Student: What stands out at this site on bacteriohemerythrin from Halanaerobiaceae? I have the target and a starting nanobody.

Target: MFEWKDSYSVGIEEIDKQHKNLLGIGEELVYVMENTTKGLDQYDEIKRLLKELYDYTVYHFTAEEKLMKKYDFIDLPSHQFQHKLFVKKIEEIDLDEFDNDQIDSTFKIMEFLSNWITNHILKIDPQYSKVLREKGVR

Starting nanobody: QVQLQESGGGLVQAGGSLRLSCAGSGRTYLIVAMAWFRQAPGKEREFVSSIEWLDGDAVYRDSVKGRFTIARDNAANAVYLQMNSLKPEDTAVYYCAAKDYKTGSYYWGQGTQVTVSS

Backbone model:
Amino acid sequence: MFEWKDSYSVGIEEIDKQHKNLLGIGEELVYVMENTTKGLDQYDEIKRLLKELYDYTVYHFTAEEKLMKKYDFIDLPSHQFQHKLFVKKIEEIDLDEFDNDQIDSTFKIMEFLSNWITNHILKIDPQYSKVLREKGVR
Amino acid sequence: QVQLQESGGGLVQAGGSLRLSCAGSGRTYLIVAMAWFRQAPGKEREFVSSIEWLDGDAVYRDSVKGRFTIARDNAANAVYLQMNSLKPEDTAVYYCAAKDYKTGSYYWGQGTQVTVSS
């Protein structure tokens, strides 16, 4: 889950870097969850990483939308809607009541998010990145 | 937390050129923009230039516009300041700064001395 591949490049250096960073946060979170024995310190680290994933996701989507707006990308509203749905899925994780019984459901959410972001990068992001590259964005 | 290391400062004659470099390390994914500030003795720290990490949009203090150029290397987590046509009034300690995307606060380097002689 959350593995970067060179085929994920959209040809815009800062966006590629942000995709790597986002995937890296997700990969660390899954790793900690897989190797966690239940304890306050490990629970705190999972909570921290979930917050980090949320915050960075919002930042990254805002950055993409800023670029799309700057260059008048015609399908910006459709892209924004997809971004909202993804953020809403992350918000389904209840950090206030997180416990052992929620680890399995959280893994399933993480698997969904990993597959969603991979598909979004491979099939959706090129729609805007191709147009922006034609306008000289690198 | 982000750590910043400046280099490239020194002594140069008026009309000369210097290139400052700043390398970021640590949690560099926090960076939304990078900037150069400077502080002459007995003066407040003042803005020189900034560059947006996302699109390379740059802002310059009026007194350096046309003489200074800021550039970024996102892959290297680095920012550069090319300083041409240097004047004695450019003499200062130059600080690299990185803006945190969450808080809007700056991380600061230790500074590098630039001295422009007549």

Tutor: The target's Tyr59, an aromatic ring on a helical surface rich in charges. The binder's Val32 and Tyr101 rest against it, and its Tyr29 lies on nearby target Tyr56. CDR2 reaches target Glu14, Ala63, Lys66, Leu67 and Lys70, while the framework meets Glu13, Glu14 and Lys17. Numbering is sequential along each chain, with no antibody scheme. All structures and outcomes here are computed, and none has been checked by experiment.

Student: What happens with I31L in CDR1 and Y101L in CDR3?

Tutor: The predicted effect is strongly negative. Binder Tyr101 lies against target Asp55, Tyr56 and Tyr59 and hydrogen-bonds to the Tyr56 backbone, whereas leucine keeps only the tyrosine contacts. Position 31 loses its faint touch on Tyr59, and packing on target Glu14 also goes. The missing ring is a plausible cause, but neither substitution is isolated.

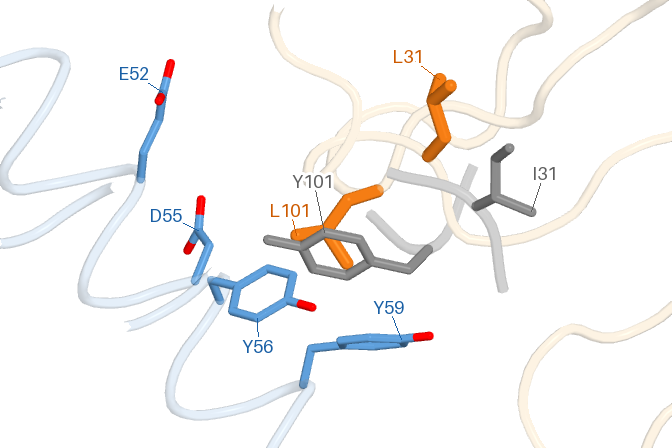
Y101L and I31L, with old side chains in gray, new ones in orange, and target Glu52, Asp55, Tyr56 and Tyr59 in blue. Here and below, any dashes link polar atoms that lie close in one sampled model; the text follows the consensus of the predictions, so the two can differ.

Student: And Y101R alone?

Tutor: Its predicted effect is strongly negative too. The variant has no reliable modelled placement. A flexible, charged arginine is probably a poor replacement for a flat ring against the target's tyrosines.

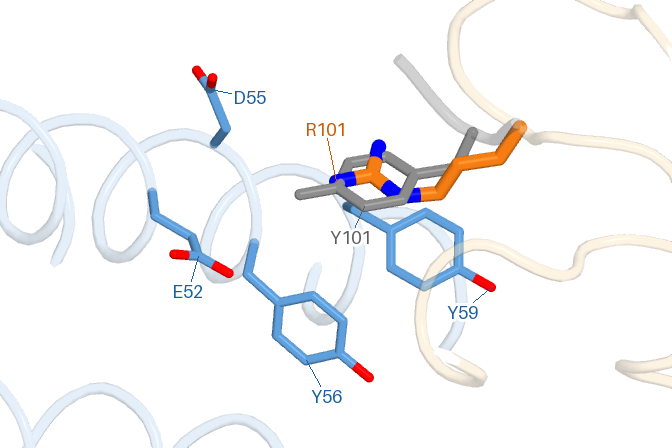
Y101R beside target Glu52, Asp55, Tyr56 and Tyr59.

Student: What about the next CDR3 position, with K102Q?

Tutor: That has a negative predicted effect. Lysine lies against target Asp55, and glutamine hydrogen-bonds to it instead, while binder Asn74 stops packing on target Glu14. A positive charge may suit this acidic spot better than a neutral hydrogen bond.

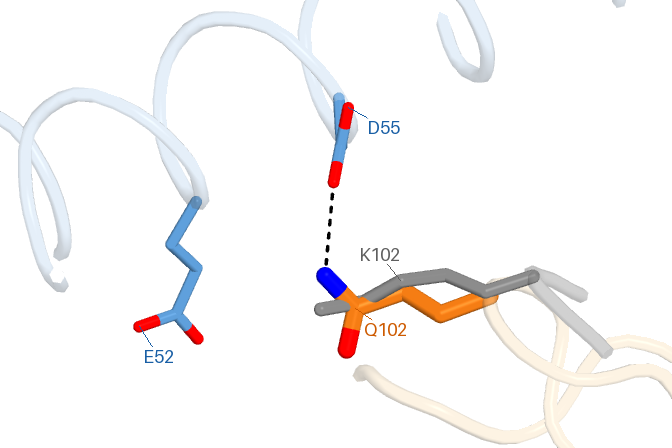
K102Q with target Glu52 and Asp55.

Student: How does V32A in CDR1 fare?

Tutor: The predicted effect is positive, and this variant becomes the parent sequence. Valine presses on target Tyr59, while alanine only grazes it here. The smaller side chain may let the loop settle more comfortably beside the ring.

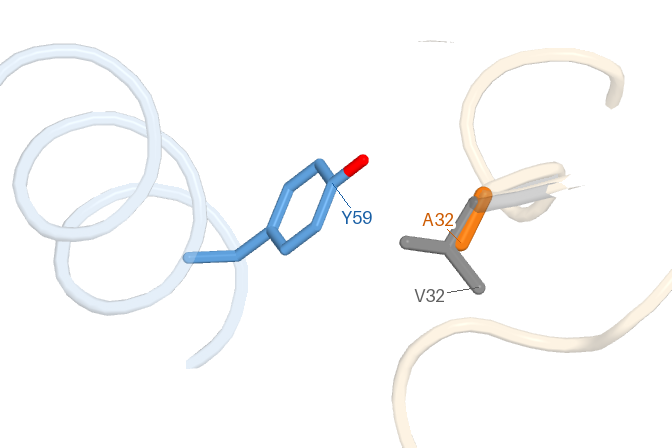
V32A next to target Tyr59.

Student: Then R27P in CDR1 with W53F in CDR2?

Tutor: Together they have a positive predicted effect, and both join Ala32 in the parent sequence. Proline makes no lasting contact but removes a positive charge near target Arg48. Phenylalanine keeps tryptophan's packing on target Glu14, though binder Ala75 loses a backbone hydrogen bond to target Glu13. Relief of repulsion or a better-fitting ring could explain the gain.

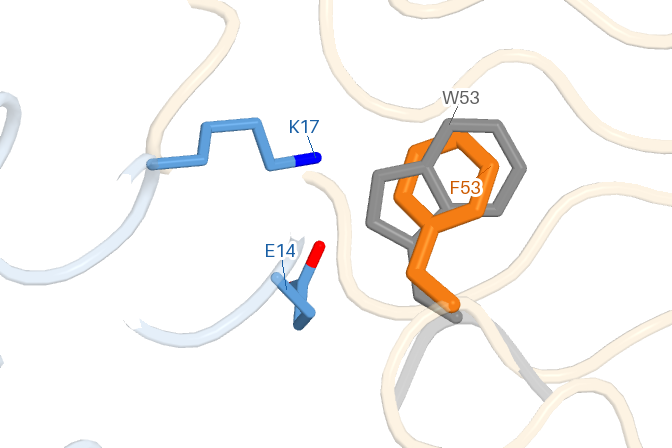
W53F with target Glu14 and Lys17.

Student: What do F53G and D55E do in CDR2?

Tutor: They are strongly negative in predicted effect. Glycine gives up the contact with target Glu14, which binder Leu54 picks up. Binder Glu55 trades the salt bridge to target Lys70 for packing and a backbone hydrogen bond, and framework Asn74 loses its hydrogen bonds. Emptying position 53 may shift the whole loop.

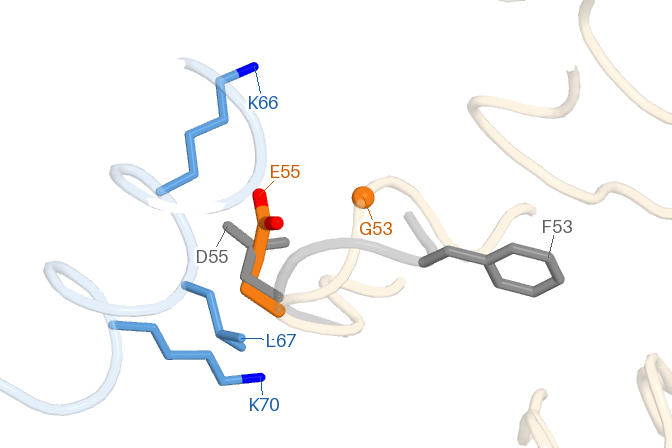
D55E and F53G near target Lys66, Leu67 and Lys70, with the old binder laid onto the new pose.

Student: Suppose F53M is paired with Y101F.

Tutor: The predicted effect is negative. Methionine hardly reaches target Glu14. Phenylalanine preserves the packing on target Asp55, Tyr56 and Tyr59, but lacks the hydroxyl and loses the hydrogen bond to the Tyr56 backbone. Either loss could matter.

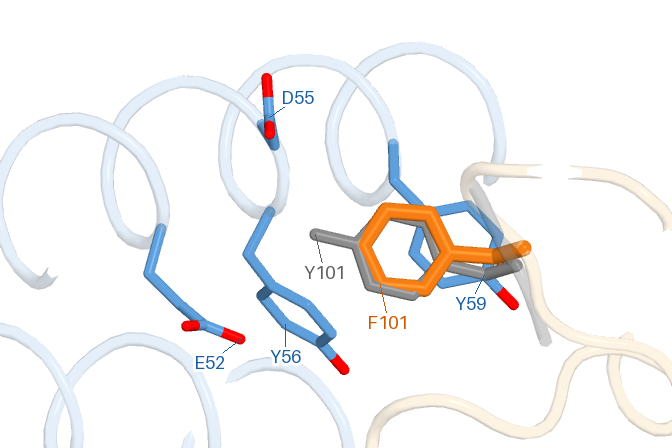
Y101F among target Glu52, Asp55, Tyr56 and Tyr59.

Student: And D57N in CDR2 with Y101H?

Tutor: Again the prediction is a negative effect. Binder position 57 has no stable contact in either this variant or the parent sequence. Histidine retains only target Tyr59, and binder Tyr29 slips off target Ile25. The smaller, more polar ring is the likelier cause.

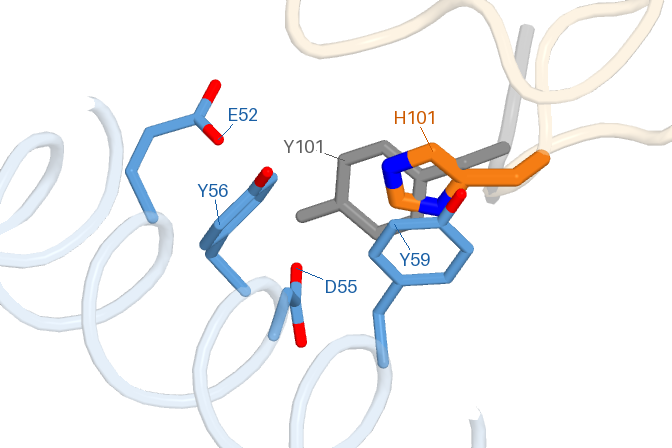
Y101H with target Glu52, Asp55, Tyr56 and Tyr59.

Student: What comes of combining Y29R in CDR1, A32V and D57E?

Tutor: A strongly negative predicted effect. Arginine forms a salt bridge with target Glu52 but leaves Ile25, valine restores bulk beside target Tyr59, and binder Glu57 finds no steady partner. The framework gains a salt bridge to target Glu14, yet binder Asn74 and Tyr101 lose their original hydrogen bonds. New charge pairs apparently do not make up for the other changes.

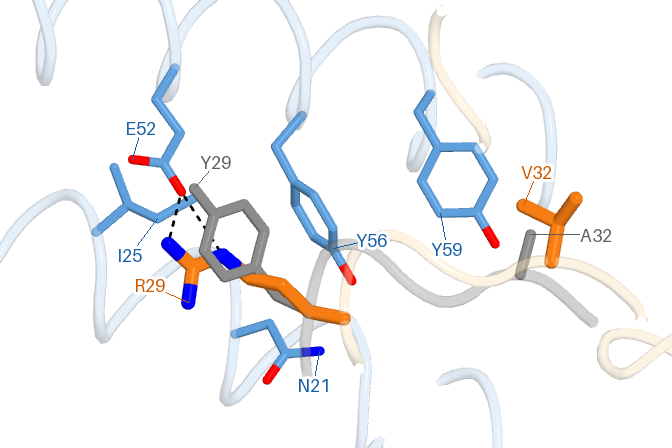
Y29R and A32V with target Asn21, Ile25, Glu52, Tyr56 and Tyr59.

Student: How about L54I in CDR2?

Tutor: The predicted effect is neutral, so the parent sequence keeps leucine. Both isomers cover target Ala63, Lys66 and Leu67, suggesting that this largely nonpolar patch accepts either shape. An added salt bridge from binder Asp55 to target Lys66 brings no evident benefit.

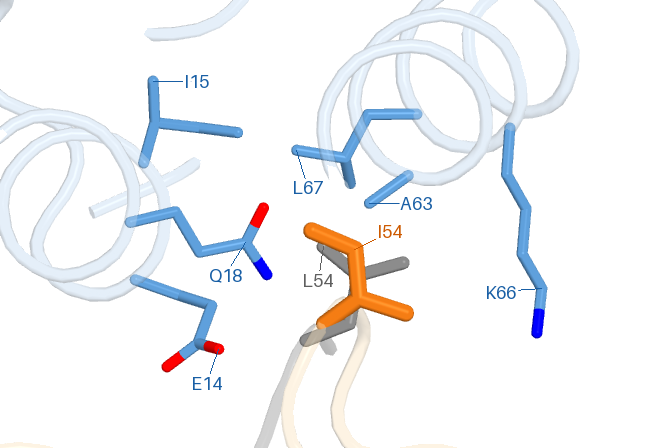
L54I with target Glu14, Ile15, Gln18, Ala63, Lys66 and Leu67.

Student: And the binder's D55E by itself?

Tutor: Essentially no change is predicted, and aspartate stays. The longer glutamate pairs with target Lys66 as well as Lys70, so either acid seems to suit these lysines. This points toward F53G as the main trouble in the earlier pair.

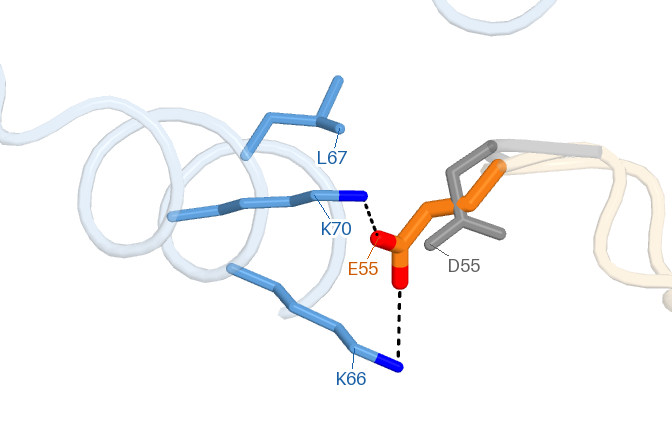
D55E facing target Lys66, Leu67 and Lys70.

Student: What does Y29E do?

Tutor: This substitution has a negative predicted effect. Tyrosine touches target Asn21, Ile25 and Tyr56 and hydrogen-bonds to target Glu52, while glutamate keeps only Asn21. Binder Asn74 also loses its backbone hydrogen bond to target Lys17. Giving up the ring's broad surface probably accounts for the decline.

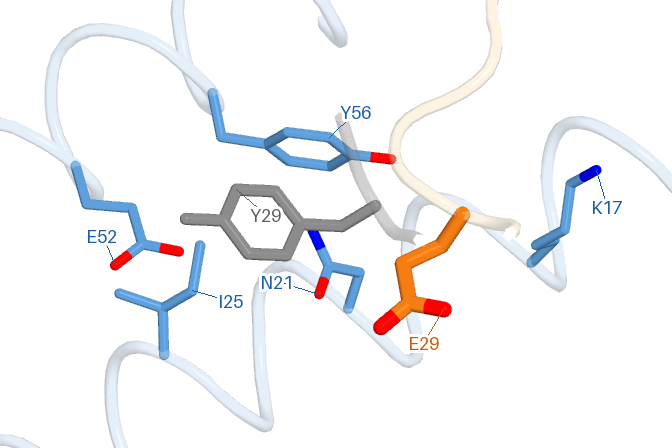
Y29E with target Lys17, Asn21, Ile25, Glu52 and Tyr56.

Student: What if Y29R, F53L and Y101D come together?

Tutor: The predicted effect is strongly negative. No dependable pose emerges, so there are no new contacts to interpret. Both binder tyrosines become charged residues, and an aspartate at 101 might be repelled by target Asp55.

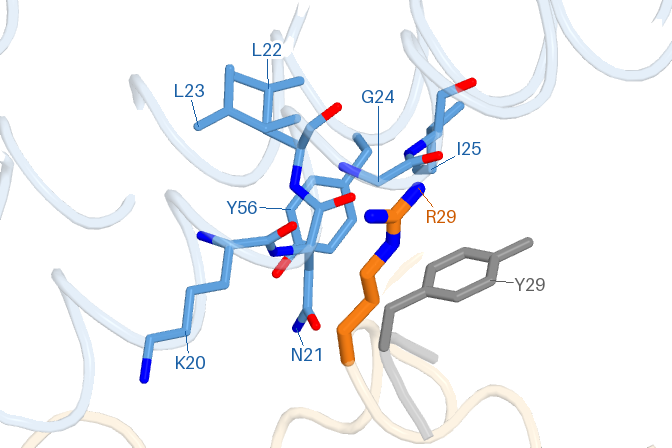
Y29R near target Asn21, Ile25 and Tyr56, with the variant laid onto the earlier design's pose.

Student: And F53R with D55G?

Tutor: Here too the effect is predicted to be strongly negative, and the binder's placement is uncertain. The ring against target Glu14 and the acid paired with target Lys70 are both removed. Arginine could in principle pair with Glu14, but it also makes the loop more positive near the target's lysines.

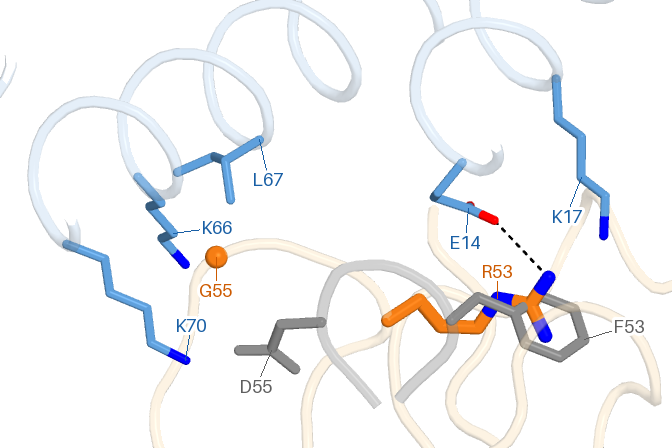
F53R and D55G with target Glu14, Lys17, Lys66, Leu67 and Lys70.

Student: How does Y29D compare with the parent sequence?

Tutor: Its predicted effect is strongly negative. Aspartate touches and hydrogen-bonds to target Asn21, but abandons Ile25 and Tyr56 and sits close to the target's Glu52. Binder Tyr101 also loses contact with target Asp55. Repulsion on top of lost packing may explain why it fares worse than glutamate.

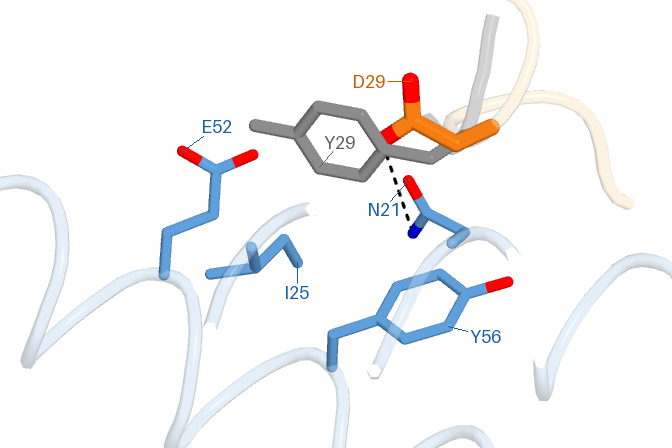
Y29D with target Asn21, Ile25, Glu52 and Tyr56.

Student: What about Y29E, F53L and L54V together?

Tutor: The predicted effect is positive, and all three enter the parent sequence. Binder Glu29 lies against target Lys17 and Asn21, with a backbone hydrogen bond to Tyr56. Binder Leu53 keeps the contact with target Glu14, and Val54 beside it covers target Glu14, Ala63 and Leu67. Elsewhere, binder Leu30 gains target Tyr56 and the binder's own Glu52 pairs with target Lys66, although binder Asp55 loses its salt bridge to Lys70 and framework Asn74 its hydrogen bonds. Since Y29E alone is unfavorable, the smaller CDR2 side chains may allow a different seating that accommodates it.

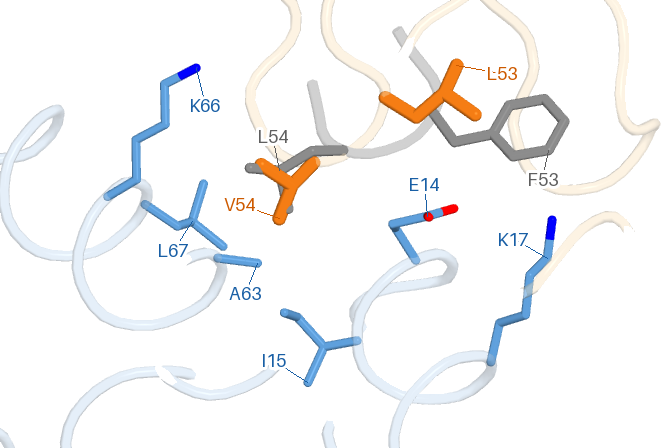
L54V and F53L with target Glu14, Ile15, Lys17, Ala63, Lys66 and Leu67.

Student: What follows from L30G and I31P in CDR1?

Tutor: A strongly negative predicted effect, with no trustworthy pose. Glycine removes the side chain resting on target Tyr56, and proline replaces an isoleucine that just brushes target Glu14 and Tyr59. Both also alter backbone preferences, so the loop may change shape.

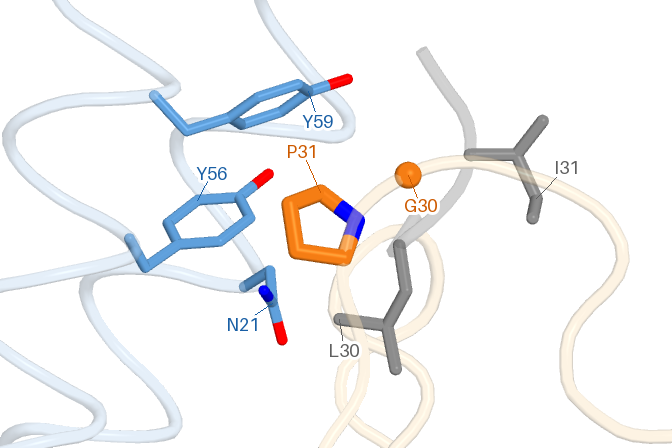
L30G and I31P with target Asn21, Tyr56 and Tyr59.

Student: And D55G with K102R?

Tutor: That pair's predicted effect is strongly negative. In the parent sequence, binder Asp55 engages target Lys66 and Lys70, and binder Lys102 forms a salt bridge with target Asp55. The variant cannot be placed with confidence. Arginine preserves the charge, so the lost acid is the more likely cause, though D55G never appears alone.

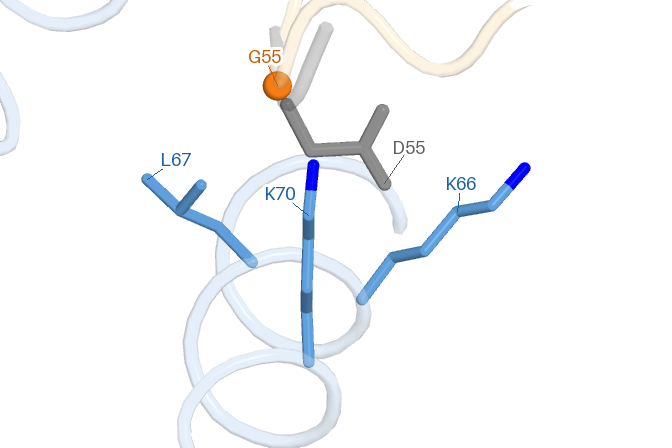
D55G beside target Lys66, Leu67 and Lys70.

Student: Which design comes out best overall?

Tutor: The one carrying R27P, Y29E, V32A, W53L and L54V. It is predicted to be far better than the starting nanobody, and its interface is modelled with confidence.

Final nanobody: QVQLQESGGGLVQAGGSLRLSCAGSGPTELIAAMAWFRQAPGKEREFVSSIELVDGDAVYRDSVKGRFTIARDNAANAVYLQMNSLKPEDTAVYYCAAKDYKTGSYYWGQGTQVTVSS

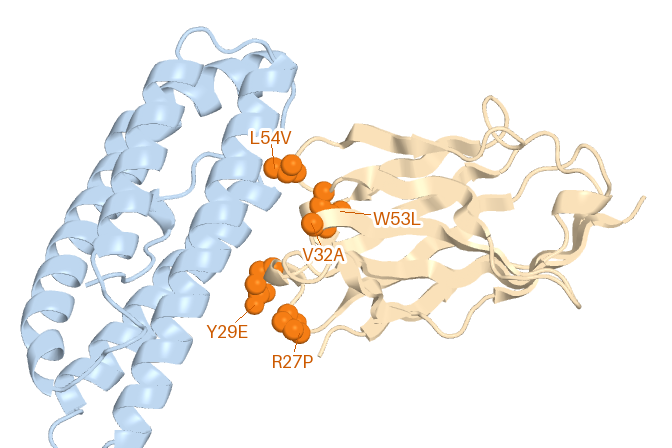
The whole final complex, with the target in pale blue, the binder in pale orange and side chains that differ from the start as orange spheres.

Student: So what does this target want from a binder?

Tutor: The predictions favor tyrosine at binder position 101, spread across target Asp55, Tyr56 and Tyr59, with lysine at 102 to pair with that aspartate. In CDR1 they favor a small alanine at 32 beside target Tyr59, and the best design puts Leu30 on target Tyr56 and has no positive charge at 27.

In CDR2, the favored pattern is hydrophobic side chains at 53 and 54, over target Glu14, Ala63 and Leu67, flanked by acids at 52, 55 and 57 facing target Lys66 and Lys70. Binder position 29 depends on context: tyrosine beats either acid as a single substitution, yet glutamate is accommodated alongside Leu53 and Val54.

The predictions argue against replacing binder Tyr101, neutralizing Lys102, or placing aspartate at 29 near target Glu52. Variants with glycine at 30, 53 or 55 also fare badly, although each carries another substitution that may share the blame.